The site on RimM, a ribosome maturation factor from Bacteroidota, posed a problem of mixed chemistry. Its strands carried small hydrophobic side chains among charged ones, while the adjoining loops presented a tyrosine, a histidine and lysines. An antibody had to cover the nonpolar surface without leaving nearby polar groups buried and unpaired. All structures and changes in binding described here came from computation, not experiment.

Target sequence: MRKEDCYQLGHISRLHGYKGEVVAFFDTDQPQNYYELESVFVDIRGELVPFFIEESATNSKGHFILRFEDVTPEEAERMIGYELYLPLTFLPALDGKKFYFHEVVGFTMIDAEVGEFGTCQEVMDSSAQPLFKVLDGDKEILIPAVDDFIDRIDRDKKKIHLNCPPGLIELYRSGE

Starting antibody Fv: VH: QITLKESGPTLVKPTQTLTLTCTVSGFSLTSYNVHWIRQPPGKALEWLGVIASSGTKAYNAAFMSRLTITKDNSKNQVVLTMNNMDPVDTATYYCARSETFFNYFDYWGQGTLVTVSS VL: DIQMTQSPSSLSASVGDRVTITCKASQDIIDFLAWYQQKPGKAPKLLIYDASVRFTGVPDRFSGSGYGTDFTFTISSLQPEDIATYFCQQYLKPPFTFGQGTKLEIK

Modelled complex:
Amino acid sequence: MRKEDCYQLGHISRLHGYKGEVVAFFDTDQPQNYYELESVFVDIRGELVPFFIEESATNSKGHFILRFEDVTPEEAERMIGYELYLPLTFLPALDGKKFYFHEVVGFTMIDAEVGEFGTCQEVMDSSAQPLFKVLDGDKEILIPAVDDFIDRIDRDKKKIHLNCPPGLIELYRSGE
Amino acid sequence: QITLKESGPTLVKPTQTLTLTCTVSGFSLTSYNVHWIRQPPGKALEWLGVIASSGTKAYNAAFMSRLTITKDNSKNQVVLTMNNMDPVDTATYYCARSETFFNYFDYWGQGTLVTVSS
Amino acid sequence: DIQMTQSPSSLSASVGDRVTITCKASQDIIDFLAWYQQKPGKAPKLLIYDASVRFTGVPDRFSGSGYGTDFTFTISSLQPEDIATYFCQQYLKPPFTFGQGTKLEIK
């Protein structure tokens, strides 16, 4: 499993208990998505190694306690500080106009007036608003990723249909 | 409704083996951990060890060479055996329950005072 | 082993007073800390777990706070029935160690 196909969930912070349990920090706003997690990748010296979670629990403050299958207390001690990863496909599916920034990389960008105008290279998380960075050959076109401009997201065909303000796309195309 | 009760001898001679039984009610030994904890007169509590819901055991290293904890899930009993008793082992002995992952003690037995004296 | 040090070891206060007891862990225990009340001749009773969460049936005047190594237990308005010894316990890892206790008396 390659890191580019995964997202970082968190890390192992402490030994816990006496059966090889560890305290895990999950860097998430949605901890309920992980209460029944059955496996996770652990980054061991740059290699993602799969571990099965035999048991888990969460305390009242949202700290996860994990016990890995076939991991001794001594092995668990050596895992303190290691980072935890999951495949990008484990993220909950979003619908409508909501999307993960990584999800839309490679999508075809289609404007109601201009038609197809490029491919999404990334979503830039600026302090003012997120921006689609769209490549049209050598040119970069920056489109605010806001609900007013987004008509719909076709995840099956990997297309984003937009209603951009008149002239916005042309502005970037004509920037001579 | 949840109870734990310690039973066994209250007087033991030096070098003898202490055996205490914790009888539980209102919960299953397959779902909760049971710990043994003692308190010498006027002193701090000392954790002795645990037998987990799974049967996994852990002991305080200070007592590990003379301590055994066993259980019988069908009889609702947890047994502490402590060899080679010494007068410094005089204490009130408690059994207490915890959840599987969170080893704070939500229910305690009443305790039994064990005196070790010649 | 994680050492738990309480302060003060004993305390006299009047009914209605705010009482504060501190507990210091020798290592970072996150919030895996419990507080107990033990009346003379009786078994301990759980009051607080996860540093700040009251156990079922525990009156609102009992509270806890803290994270890492420094923890505080508070009785907001002392009642006559609160005469007891209070102690903390860490449950991050074995041996599950206790503070030496704070004996609380009413003036």

Numbering ran sequentially along each chain, and antibody residues are labelled heavy or light. Each variant was built on the template, meaning the best design so far, and compared with it.

The first variant combined light D31→L and light V53→T, and predicted binding was greatly reduced. Light D31 had hydrogen-bonded to target N59 and H63 and rested against target K61, whereas light V53 had only grazed target S60 and K61. The variant could not be placed reliably on the target, so its contacts were unknown. Leucine cannot make the aspartate's side-chain hydrogen bonds, a plausible cause, although the mutations were not tested separately.

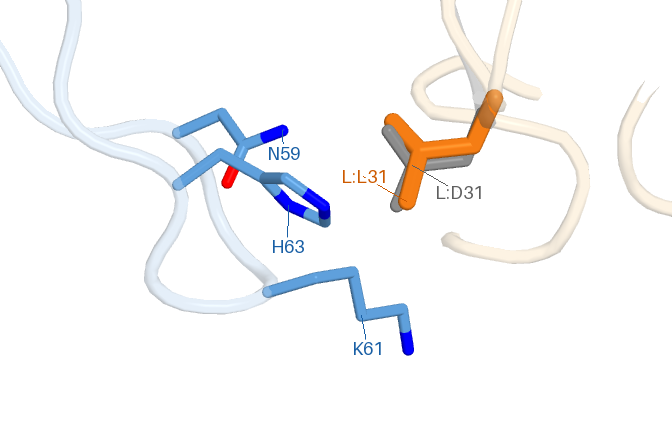
Light D31→L beside target N59, K61 and H63, with the old side chain in gray, the new one in orange and target residues in blue. In every panel, a dashed line is a polar contact in that particular model; some don't hold up in repeat predictions, and the text doesn't count them.

Heavy A52→W with light D28→Q also reduced predicted binding sharply. The small heavy A52 had sat against target Y18, and light D28 had formed a salt bridge with target R14. Again no dependable model of the complex emerged. Tryptophan may have crowded the tyrosine, and the neutral glutamine may have cost a useful charge pair. The starting design remained the template.

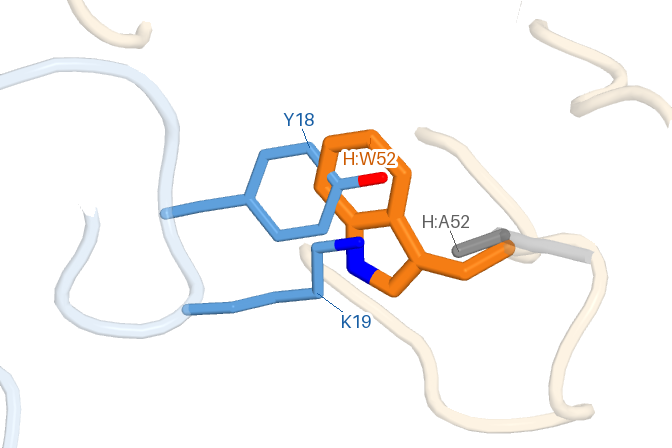
Heavy A52→W near target Y18 and K19, with the variant laid onto the earlier design's pose.

With light K93→L alone, predicted binding improved. The lysine, in CDR-L3, had scarcely reached target G17, while the leucine lay against target L15 and H16. Nearby, light I30 gained contact with target H63, and light F32 lost contact with target V23 and N59. A branched nonpolar side chain probably covered this stretch better than a flexible, charged one. This variant became the template.

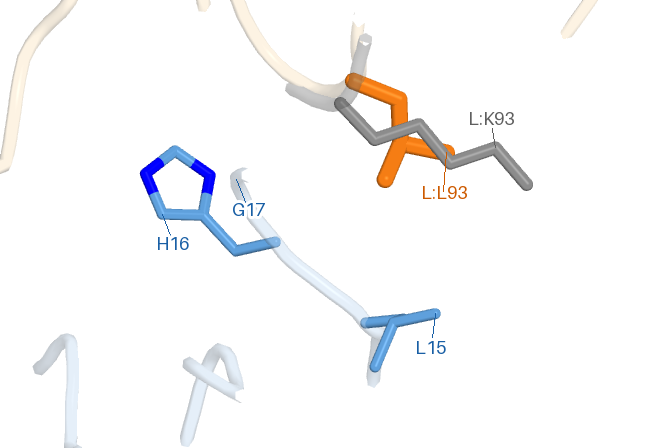
Light K93→L with target L15, H16 and G17.

Pairing heavy S54→D with light V53→A improved predicted binding. Heavy S54 had only brushed target K19, but the aspartate formed a salt bridge with it. Light A53 stayed at the fringe of target S60 and K61, as the valine had, and light F32 regained target V23. The new charge pair seemed the likelier explanation, though it was not isolated. Both mutations were carried forward.

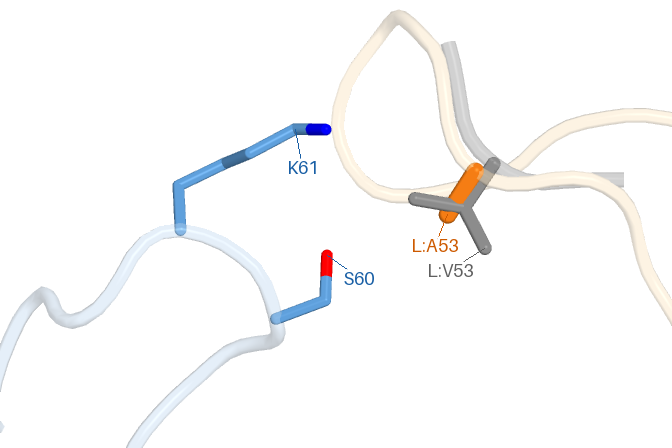
Light V53→A next to target S60 and K61.

Heavy N33→D, heavy N103→D and light I30→E together left predicted binding essentially unchanged. Heavy position 33 lost its hydrogen bond to target Y18, and heavy position 103 remained marginal to that ring. Light E30 kept the isoleucine's packing against target R14 and added a salt bridge, but gave up target V23. Light D28 also paired with that arginine, while heavy A52 lost contact with the tyrosine. Gains and losses may have cancelled, and the template was kept.

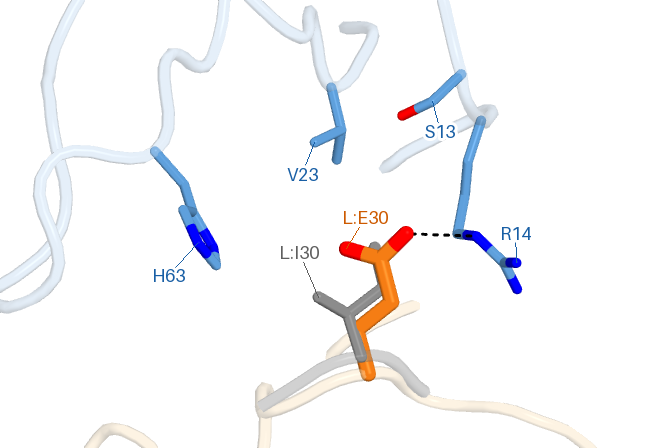
Light I30→E among target S13, R14, V23 and H63.

For heavy T56→D, light D50→Y and light L92→Y, predicted binding was greatly reduced. Light D50 had hydrogen-bonded to both the backbone and side chain of target S60; the tyrosine still lay against target N59 and S60 but made neither bond. Heavy D56 gained a salt bridge to target K19 while losing target Y18, as did heavy N33 and A52. Light Y92 added contact with target R14 and a hydrogen bond to the backbone of target L15. The losses at the two target loops probably outweighed these additions.

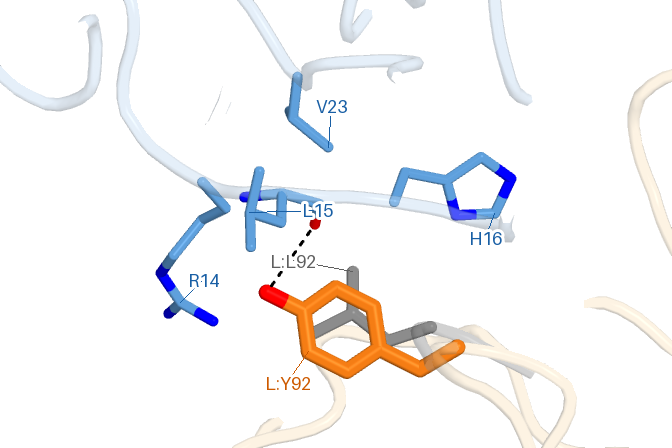
Light L92→Y with target R14, L15, H16 and V23.

The next variant carried heavy A52→S, heavy F101→M and light Y91→D, and its predicted binding improved. Heavy S52 preserved the contact with target Y18. In CDR-H3, heavy M101 kept the phenylalanine's contacts with target E55, S56, A57 and I65 and reached target L66, but lost target E21 and a backbone hydrogen bond to target H16. Light position 91 hardly met that histidine before or after. Elsewhere, heavy T100 gained a hydrogen bond to target E55. Flexible methionine may have fitted the strands better than a rigid ring, but no single mutation could be credited. All three entered the template.

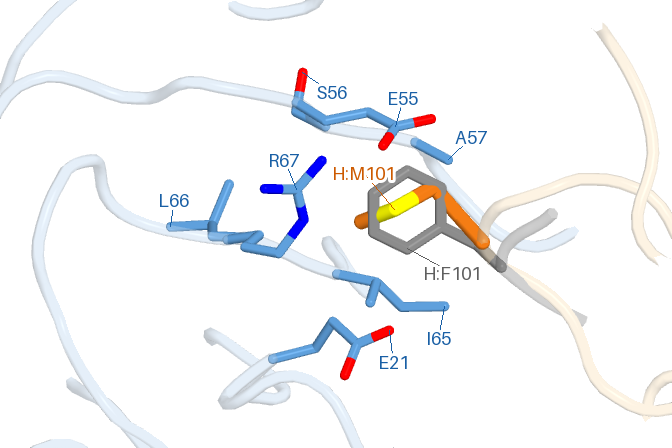
Heavy F101→M with target E21, E55, S56, A57, I65, L66 and R67.

After light L93→I, predicted binding was about the same. Isoleucine retained target L15 but no longer lay against target H16. Heavy S52 gained a hydrogen bond to target K19, and heavy M101 lost target L66. Either aliphatic isomer appeared adequate here, and the template kept leucine.

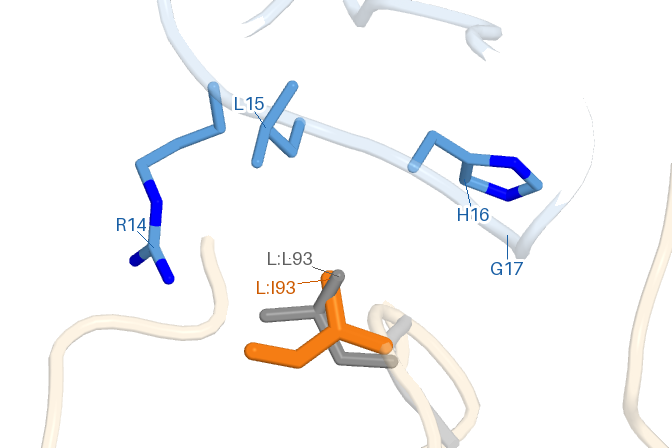
Light L93→I alongside target R14, L15, H16 and G17.

Combining heavy V50→L, heavy D54→W and heavy T56→W reduced predicted binding. Heavy L50 still touched target Y18, and heavy W56 still covered target Y18 and K19. Heavy W54 exchanged the salt bridge to target K19 for contact with target E54, E55 and R67, charged residues that may have offered an indole ring little in return. Heavy T100 also lost its bond to target E55, and light F96 its contact with target Y18. The variant was set aside.

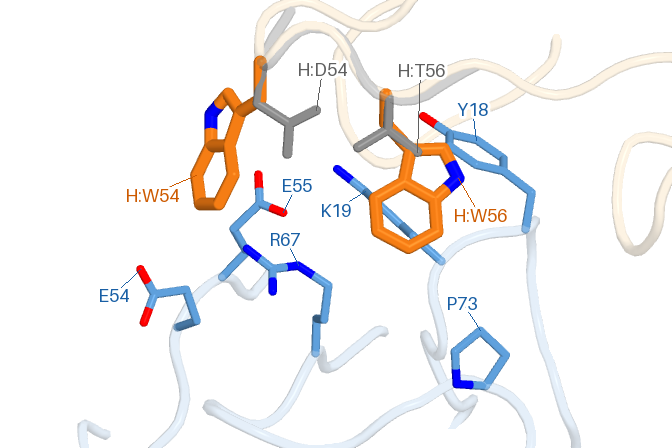
Heavy D54→W and heavy T56→W with target Y18, K19, E54, E55 and R67.

Heavy S31→K, heavy T100→P and light S52→D made no appreciable difference to predicted binding. Heavy position 31 had no consistent partner in either form. Proline removed the hydrogen bond from heavy position 100 to target E55, while light D52 turned a hydrogen bond with target K61 into a salt bridge. Heavy N33 also lost its bond to target Y18. The charge pair possibly offset those losses, and the template stood.

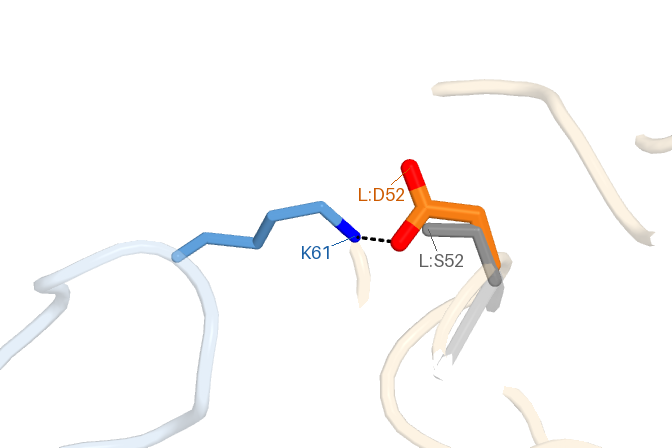
Light S52→D beside target K61.

With heavy N103→Y and light F96→Y, predicted binding held roughly level. Heavy N103 had only skirted target H16, G17 and Y18, whereas the tyrosine lay against them and hydrogen-bonded to target E21. Light Y96, however, largely lost the phenylalanine's contact with target Y18, and several neighbouring hydrogen bonds were exchanged. Contact around this loop seemed to have been redistributed without net benefit, and neither mutation was retained.

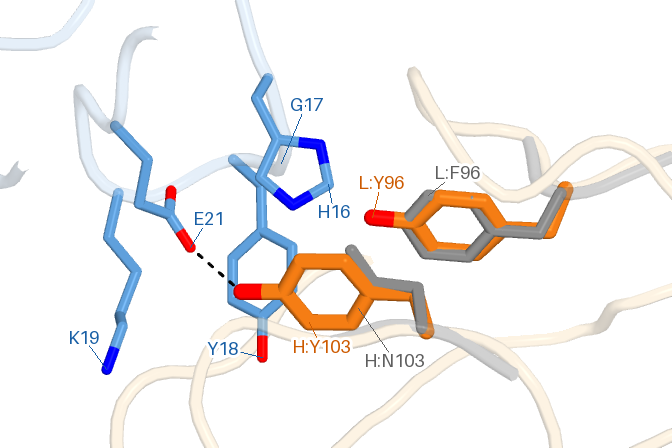
Heavy N103→Y and light F96→Y around target H16, G17, Y18, K19 and E21.

A variant with heavy N33→L, light I30→F and light D31→S showed reduced predicted binding. Heavy L33 could not reproduce the asparagine's hydrogen bond to target Y18. Light F30 lay against target S13 and R14, leaving target V23, while light S31 preserved the hydrogen bonds to target N59 and H63. Similar losses at heavy 33 and light 30 had been tolerated with acidic replacements, so they did not fully explain the decline. The absence of compensating salt bridges here may have mattered.

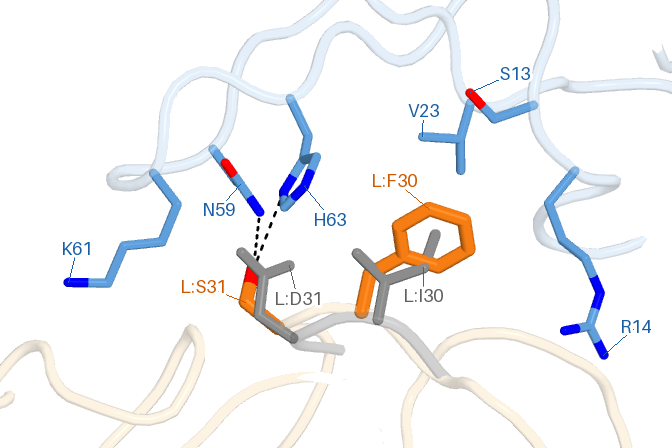
Light I30→F and light D31→S with target S13, R14, V23, N59, K61 and H63.

Light F32→M on its own left predicted binding practically unchanged. The phenylalanine had touched target H16, V23 and I65, and the methionine kept only the histidine. The ring's wider reach therefore appeared dispensable, although phenylalanine stayed in the template.

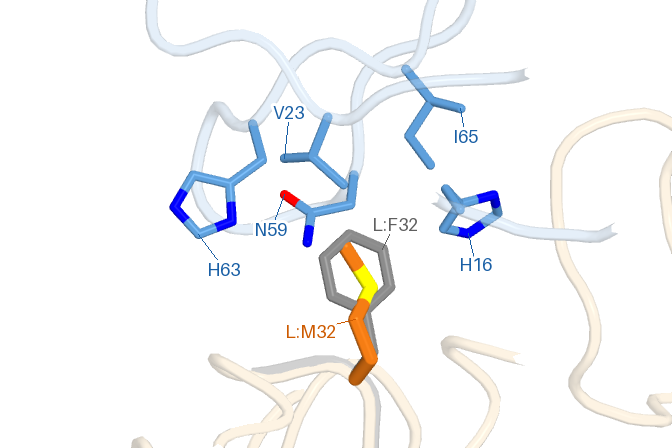
Light F32→M near target H16, V23, N59, H63 and I65.

When light I30→L was paired with light L92→N, predicted binding scarcely moved. Light L30 kept target R14 and traded target V23 for H63. Light N92 replaced packing against target H16 with hydrogen bonds to that residue and to the backbone of target L15. Its main-chain bond to target G17 persisted, and heavy M101 gained a backbone bond to the histidine. Polar contacts apparently substituted for nonpolar ones, and the template was retained.

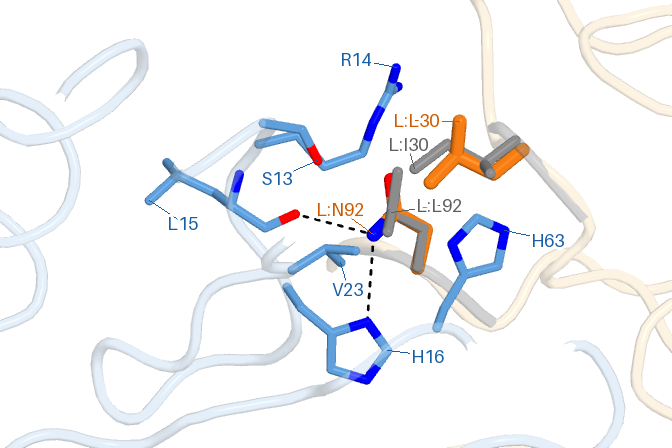
Light L92→N and light I30→L with target S13, R14, L15, H16, V23 and H63.

The best design overall carried heavy A52→S, S54→D and F101→M, together with light V53→A, Y91→D and K93→L. Its predicted binding was greatly improved over the start, and its interface was modelled with confidence.

Final sequence: VH: QITLKESGPTLVKPTQTLTLTCTVSGFSLTSYNVHWIRQPPGKALEWLGVISSDGTKAYNAAFMSRLTITKDNSKNQVVLTMNNMDPVDTATYYCARSETMFNYFDYWGQGTLVTVSS VL: DIQMTQSPSSLSASVGDRVTITCKASQDIIDFLAWYQQKPGKAPKLLIYDASARFTGVPDRFSGSGYGTDFTFTISSLQPEDIATYFCQQDLLPPFTFGQGTKLEIK

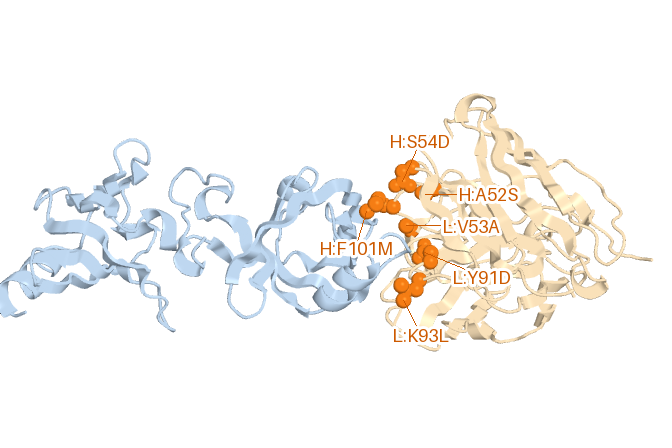
The whole final complex, with the target in pale blue, the antibody in pale orange and side chains that differ from the start as orange spheres.

Taken together, the predictions favored surrounding target Y18 with modest side chains at heavy V50, S52, T56 and A58, supported by light F96 and a hydrogen bond from heavy N33. They favored nonpolar cover for the strands, with heavy M101 and F102 over target A57 and I65, and light I30 and F32 at target V23, where some substitution was tolerated. The clearest individual preference was for an aliphatic residue at light 93 beside target L15.

Around that core, the favored design supplied short polar partners: heavy D54 for target K19, light D50 for target S60, light D31 for target N59 and H63, and light S52 for target K61. The predictions disfavored variants that put tryptophan into CDR-H2 or replaced light D31 or D50 with leucine or tyrosine respectively, although each warning came from combined mutations. Extra bulk or an added salt bridge did not reliably improve predicted binding, particularly when existing contacts with target Y18 or S60 were given up in exchange.